The target is Centromere protein X from Mesangiospermae.

Target sequence: MLSTLSCQVGTGTSKKSRPTTANPSALRVSCELLRLFVTEAIERAAIIAEAEGINKIEPTHLERILPQLLLDF

Starting nanobody sequence: QVQLVESGGGLVQAGGSLRLSCAASGSTSSISVMGWYRQAPGKQRELVAAITKRRITLYGDFVKGRFTISRGNAKNTVYLQMNSLSVEDTAVYYCAAFEDKSYYYYTAYWGQGTQVTVSS

Predicted starting complex, target first:
């Protein structure tokens, strides 16, 4: 499920002639925030879907929770 | 599998308060959401309150600030503080816990339900 997605920060490997200006710590934090956002979206959508008596998340469930989710992040 | 044990229901006068508790046991490491749903006879089940893994809360519109959900430190116990109860709050209250299954599916586990009766 989405909670099992890895949030790994890729850094330039072995190829030394390719400099990177990306801050690995900043990239890792950004990736983690995105993972948390998606995880929260799915959890809130599931809460709404269950009230309708189904165990499947539909796009309309995400649409209903997104406004408040965006305000919370 | 996850088993849920509810407590705290009962009879209360209008304007009064109750605190419901729900403890999860079994394979609890994969539980994401815990919460409370209610159903009165002849009515559709409705969300009362739910709390996500990060402790973000959602409430049914009818709650209007009267109820507060919280989650214990180990995240396997959820509480519902219900204040300013009215006769319309009379229902069976069910604890629920969700376990993720895939992108679009989850498994919901339910307690046996605890009766809350509000007398005028």
């Amino acid at each position: 499920m989405l909670s099992t997605l890895s949030c790994q920060v890729g850094t330039g490997t072995s190829k030394k002639s390719r400099p990177t200006t990306a801050n690995p710590s900043a990239l890792r934090v950004s990736c983690e925030l995105l993972r948390l956002f998606v995880t929260e979206a799915i959890e809130r959508a599931a809460i709404i879907a269950e009230a309708e008596g189904i165990n499947k998340i539909e796009p309309t469930h995400l649409e209903r929770i997104l406004p408040q989710l965006l305000l919370d992040f | 599998q996850v088993q849920l044990v509810e407590s705290g229901g009962g009879l209360v006068q209008a304007g009064g308060s109750l605190r419901l508790s729900c403890a999860a046991s079994g394979s609890t490491s994969s539980i994401s959401v815990m919460g409370w749903y209610r159903q009165a006879p002849g009515k559709q089940r409705e969300l009362v309150a739910a709390i996500t893994k990060r402790r973000i809360t959602l409430y049914g519109d009818f709650v209007k600030g009267r109820f507060t959900i919280s989650r214990g430190n180990a995240k396997n116990t959820v509480y519902l503080q219900m204040n300013s109860l009215s006769v319309e709050d009379t229902a069976v209250y069910y604890c629920a816990a969700f376990e993720d299954k895939s992108y679009y599916y989850y498994t919901a586990y339910w307690g046996q339900g605890t009766q809350v009766t509000v007398s005028s």

All structures and binding effects described here are computed rather than measured.

## Trial 1: Y103R

Y103R replaces binder Tyr103 (numbered sequentially along the chain), a CDR3 residue resting against target Leu2. With this swap, the binder is predicted to bind less avidly. No reliable pose emerges, but a charged arginine probably suits the nonpolar leucine poorly. The starting design remains the parent sequence, the best so far and the basis for the next swap.

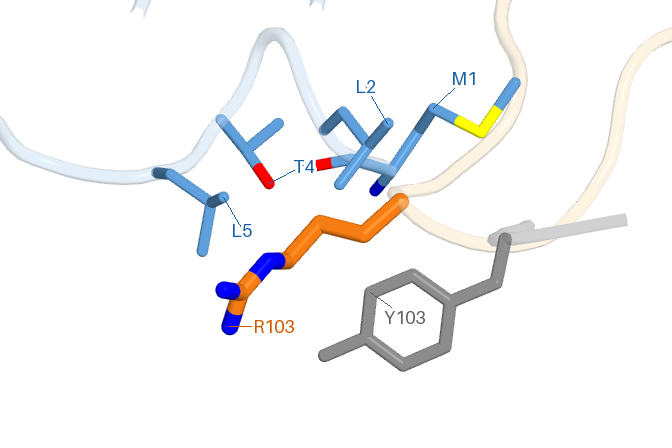
Y103R laid onto the parent's pose, with the old side chain gray, the new one orange, and target Met1, Leu2, Thr4 and Leu5 blue. These views use one predicted model apiece and draw its polar contacts as dashes; the text follows the consensus of the predictions, so the two can differ.

## Trial 2: V33Y and S102E

V33Y enlarges a CDR1 residue touching target Glu43 and Ile47, while S102E changes a CDR3 residue that grazes target Met1. Benchmarked against the parent sequence, the variant ranks lower for predicted binding and is dropped. Its contacts are uncertain, and either the added bulk or the new charge could be responsible.

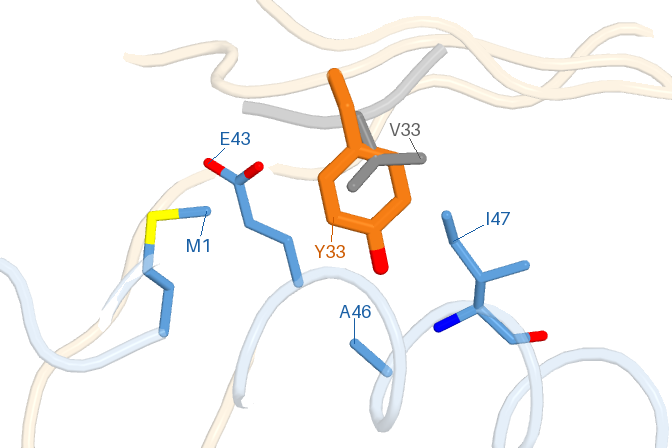
V33Y with target Met1, Glu43, Ala46 and Ile47.

## Trial 3: D100G

D100G removes a CDR3 side chain that only brushes target Met1. The computed affinity declines, so Asp100 stays. The binder cannot be placed reliably, and so marginal a contact hardly explains the loss; glycine may make the loop too flexible.

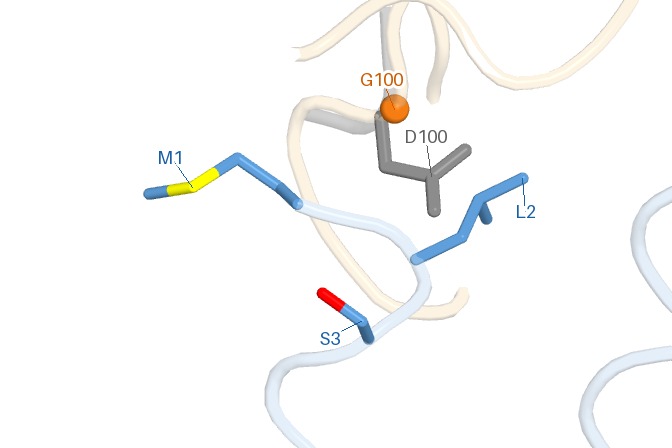
D100G with target Met1, Leu2 and Ser3.

## Trial 4: F98V

F98V shrinks a CDR3 residue lying across target Ala46, Ile47 and Glu50. According to the prediction, the variant binds far worse than the parent sequence, and Phe98 stays. No dependable pose results, but valine is probably too short to cover this stretch of helix.

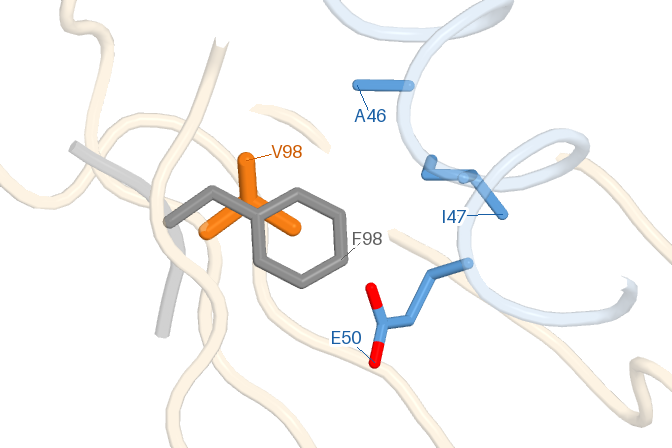
F98V with target Ala46, Ile47 and Glu50.

## Trial 5: A50W

A50W replaces a small CDR2 residue that meets target Ile47. The modelled grip on the target loosens sharply, and the swap is discarded. The new arrangement is unresolved. Binder Val33, Leu47, Leu58 and Phe98 also surround that isoleucine, likely leaving no room for tryptophan.

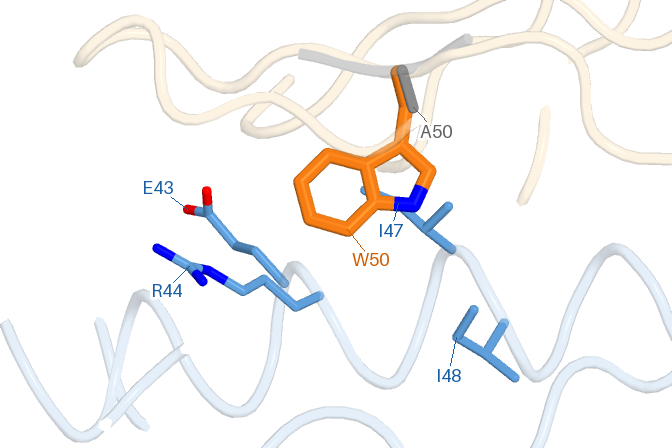
A50W laid onto the parent's pose, with target Glu43, Arg44, Ile47 and Ile48.

## Trial 6: L58V

L58V shortens a CDR2 side chain touching target Arg44 and Ile47. The binder is expected to bind much as before, and Leu58 is retained. Valine still reaches Ile47 but not Arg44, suggesting that packing against the arginine adds little here.

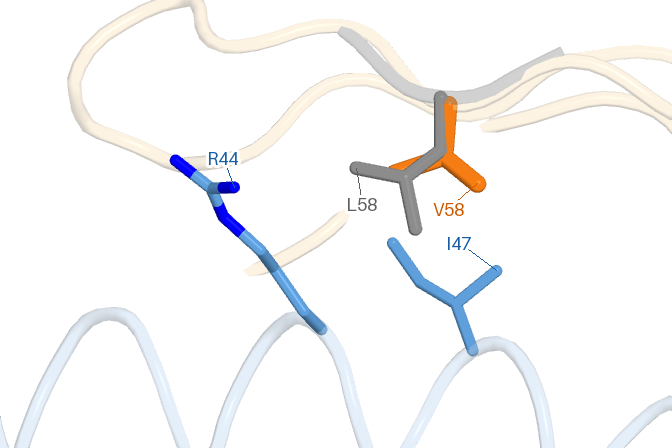
L58V with target Arg44 and Ile47.

## Trial 7: Y105W

Y105W enlarges a CDR3 ring that leans on Lys56 in a target loop. Against the parent sequence, the variant ranks about equally for predicted binding and is not adopted. Tryptophan touches target Asn55 as well as Lys56, apparently to little benefit.

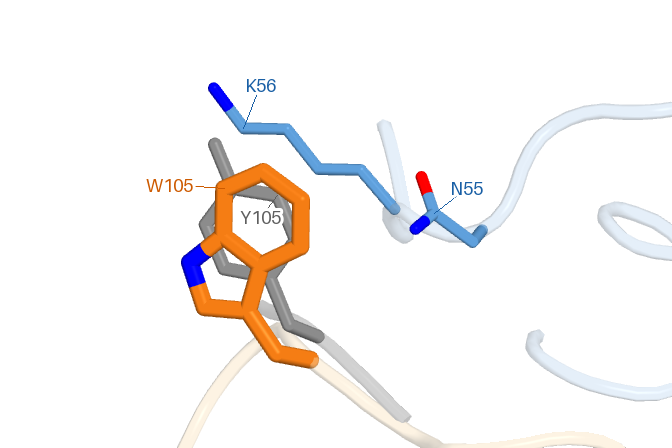
Y105W with target Asn55 and Lys56.

## Trial 8: Y106F

Y106F removes the hydroxyl from CDR3 Tyr106, which sits against target Ala46, Glu50 and Asn55. The tyrosine hydrogen-bonds to the target's Glu50 side chain and the backbone of Glu50 and Ile54, and pairs backbone to backbone with Asn55. The predicted affinity improves, and the variant becomes the parent sequence.

Phenylalanine gives up the side-chain hydrogen bonds, keeps the backbone pairing and extends its packing to target Ala49 and Ile57. Binder Lys53 also gains packing and a salt bridge with target Glu43. The site between helix and loop seems to prefer a nonpolar ring, perhaps because the hydroxyl's bonds do not repay the cost of removing it from water.

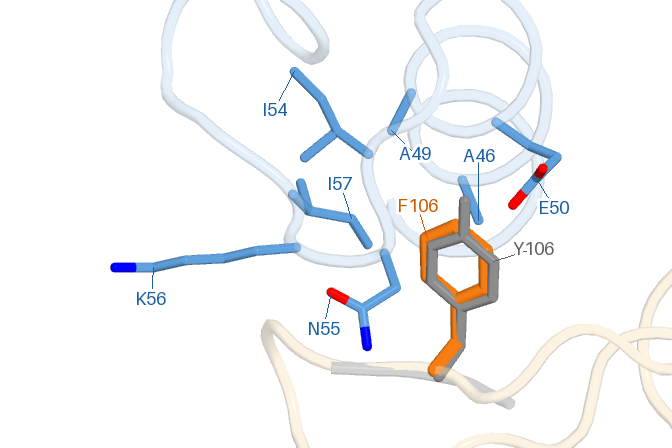
Y106F with target Ala46, Ala49, Glu50 and Ile54 through Ile57.

## Trial 9: R54E and F106S

R54E reverses the charge of a CDR2 residue touching target Leu36, and F106S removes the ring contacting target Ala46, Ala49, Glu50, Asn55 and Ile57. In the prediction, the variant binds far worse than the parent sequence, so neither swap is kept. No trustworthy pose is available. Lost ring packing is a plausible cause, though the charge reversal may contribute.

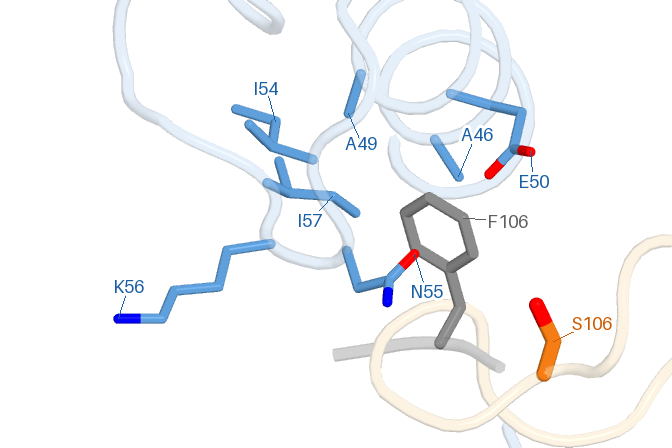
F106S with target Ala46, Ala49, Glu50 and Ile54 through Ile57.

## Trial 10: S32Y and Y105W

S32Y enlarges a CDR1 residue touching target Glu43, while Y105W changes a ring now touching target Asn55 and Lys56. The computed grip loosens, and the pair is dropped.

Trp105 keeps those contacts, Tyr32 adds target Leu2, and binder Asp100 engages target Met1 and the Leu2 backbone. However, binder Tyr103 loses Leu2, and binder Lys53 loses its packing and salt bridge with Glu43. Because Y105W alone is neutral in an earlier parent, disruption by Tyr32 seems the likelier cause.

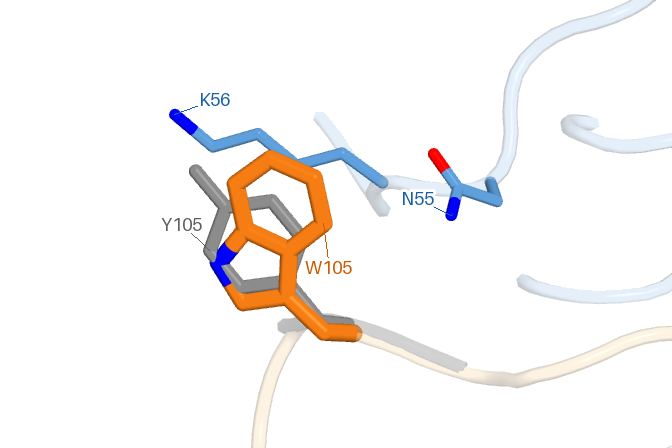
Y105W with target Asn55 and Lys56.

## Trial 11: K101I and Y103W

In CDR3, K101I replaces a residue skimming target Met1, and Y103W replaces one resting on target Leu2 and Leu5. With both swaps, the binder is predicted to bind less avidly, and the parent sequence stands.

Ile101 meets target Ile42, Glu43 and Ala46, while Trp103 moves to target Val38, Ile42 and Leu62. Framework Arg45 and Trp110 gain hydrogen bonds to target Glu50, but binder Ser32 loses Glu43 and binder Thr52 loses its hold on target Glu40. The new packing may come at the expense of CDR1 and CDR2.

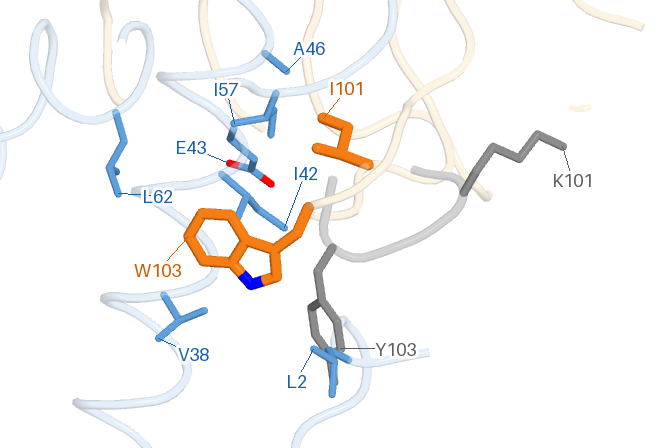
K101I and Y103W with target Leu2, Val38, Ile42, Glu43, Ala46, Ile57 and Leu62.

## Trial 12: V33Y

V33Y, now alone, replaces the valine against target Glu43 and Ile47. Compared with the parent sequence, the variant ranks far lower for predicted binding, and Val33 stays. Although its pose is uncertain, tyrosine probably cannot fit so close to the helix.

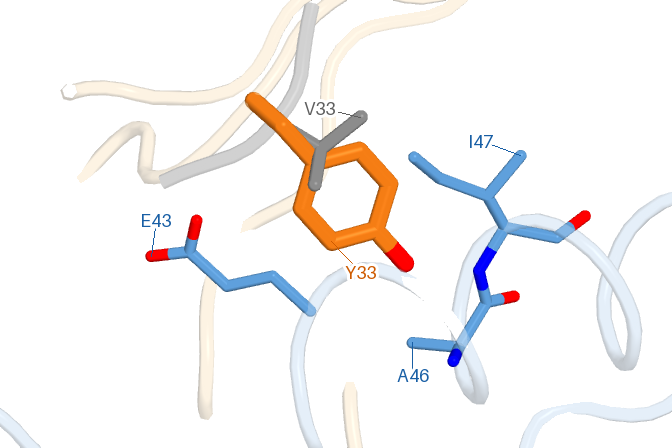
V33Y with target Glu43, Ala46 and Ile47.

## Trial 13: I56S

I56S replaces a CDR2 isoleucine lying against target Glu40 and Arg44. The modelled affinity improves, and the swap joins the parent sequence. Serine hydrogen-bonds to both charged residues, while binder Arg54 reaches Glu40 and binder Leu58 reaches target Ile48. Either a better polar match or reduced bulk could explain the gain.

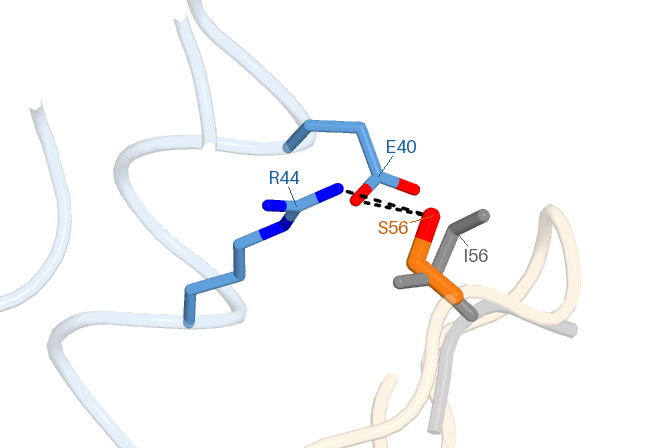
I56S with target Glu40 and Arg44.

## Trial 14: S56V

S56V replaces the serine bonded to target Glu40 and Arg44. According to the prediction, the variant binds about as well as the parent sequence, which keeps Ser56. Valine trades the hydrogen bonds for packing, and binder Leu58 loses target Ile48. Being smaller than isoleucine may therefore matter more here than polarity.

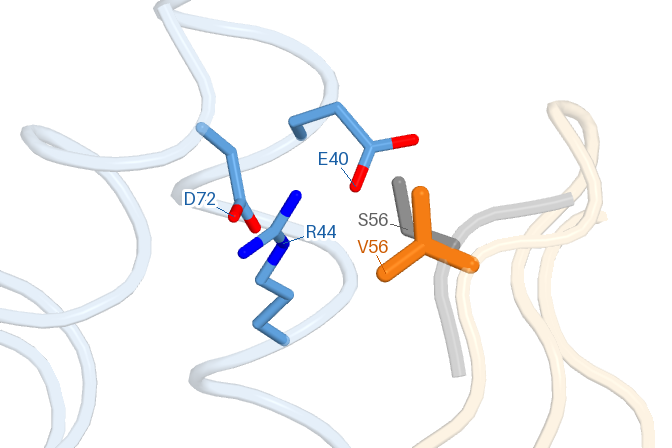
S56V with target Glu40, Arg44 and Asp72.

## Trial 15: K53H

K53H changes the CDR2 lysine that holds target Glu43 through packing, a salt bridge and a backbone hydrogen bond. The predicted grip neither tightens nor loosens appreciably, and the swap is not adopted. Histidine retains only the backbone bond, and binder Arg54 and Leu58 lose target Glu40 and Ile48, respectively. The salt bridge thus appears dispensable.

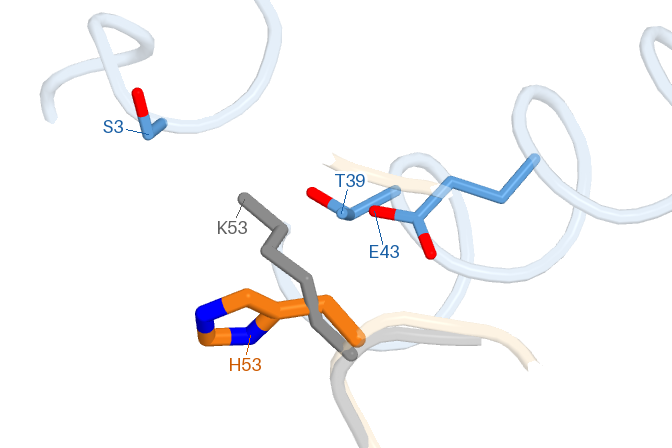
K53H with target Ser3, Thr39 and Glu43.

## Trial 16: K53S and D100F

K53S replaces the same lysine at target Glu43, while D100F replaces an aspartate in glancing contact with target Met1 and Leu2. With these swaps, the binder is expected to bind more avidly, and both enter the parent sequence.

Ser53 keeps the backbone bond and adds a side-chain hydrogen bond to Glu43. Phe100 settles against target Leu2, Ile42, Glu43 and Ala46. Binder Ser32, Arg54 and Leu58 lose target Glu43, Glu40 and Ile48, respectively. Covering a largely nonpolar patch plausibly outweighs these losses, although neither swap is tested alone.

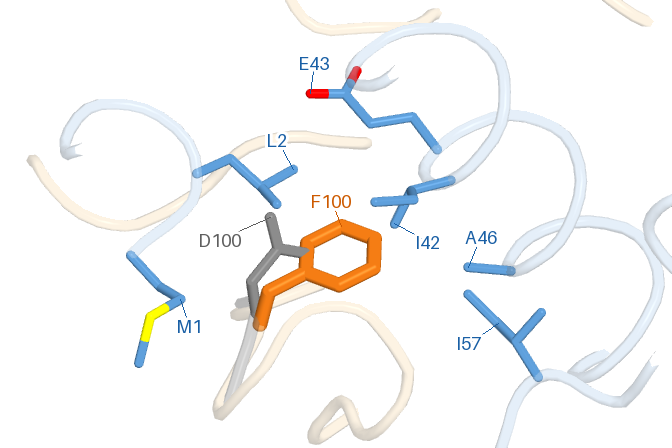
D100F with target Met1, Leu2, Ile42, Glu43, Ala46 and Ile57.

## Trial 17: F106T

F106T replaces the phenylalanine that contacts target Ala46, Ala49, Glu50 and Asn55 and pairs with the Asn55 backbone. Benchmarked against the parent sequence, the variant ranks lower for computed binding, so Phe106 stays. Threonine makes no lasting target contact, suggesting that the ring both fills the site and steadies the backbone pairing.

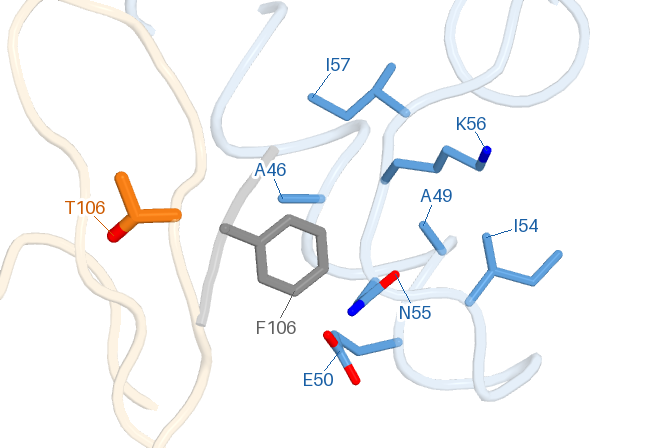
F106T with target Ala46, Ala49, Glu50 and Ile54 through Ile57.

## Trial 18: S102T and Y104A

S102T changes a residue grazing target Met1. Y104A trims a CDR3 residue that leans on target Lys56 and pairs backbone to backbone with target Ile57. The predicted affinity holds roughly steady, and the parent sequence is unchanged. Thr102 remains peripheral, Ala104 loses Lys56 but keeps the backbone bond, and binder Phe106 regains Ile57. Position 104 probably contributes mainly through its backbone.

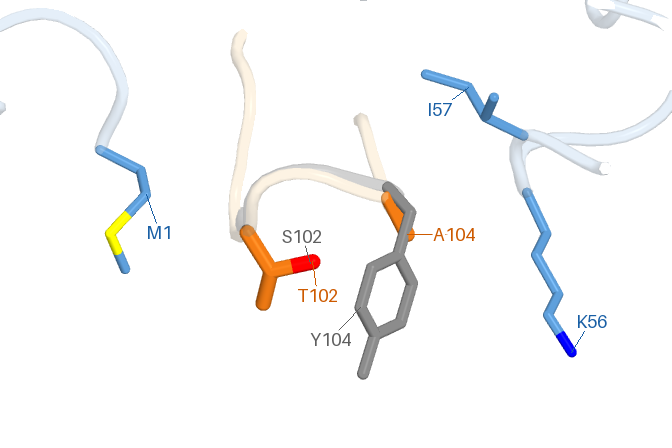
S102T and Y104A with target Met1, Lys56 and Ile57.

## Final design

The best design carries K53S, I56S, D100F and Y106F, and its predicted binding is far better than that of the starting nanobody.

Final sequence: QVQLVESGGGLVQAGGSLRLSCAASGSTSSISVMGWYRQAPGKQRELVAAITSRRSTLYGDFVKGRFTISRGNAKNTVYLQMNSLSVEDTAVYYCAAFEFKSYYYFTAYWGQGTQVTVSS

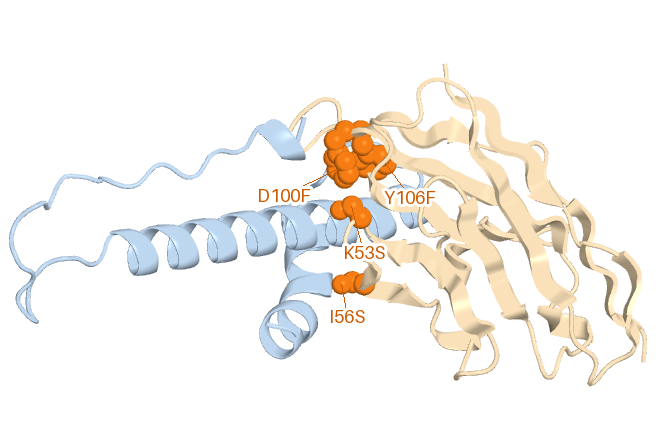
The final complex, with the target pale blue, the binder pale orange and the side chains that differ from the start as orange spheres.

The predictions favor a binder that covers the target helix from Glu40 to Glu50 with closely fitted, mostly nonpolar side chains. In CDR3, they favor phenylalanine at 98 and 106, and at 100 when combined with Ser53. Binder Tyr103 covers target Leu2, Leu5 and Ile42, while the backbones of binder residues 104 and 106 pair with the target loop at Ile57 and Asn55.

Around target Ile47, binder positions 33 and 50 do best with compact side chains. Facing target Glu40 and Arg44, binder position 56 suits serine or valine, and position 53 keeps its backbone bond to target Glu43 with or without a positive charge. Binder Thr52 and framework Tyr37, Arg45, Leu47 and Trp110 also contact the helix, but their preferences are untested.

The binder tolerates the swaps tried singly at 58 and 105, and the paired swaps at 102 and 104. The predictions argue against large rings at 33 or 50, short side chains at 98 or 106, glycine at 100 and arginine at 103.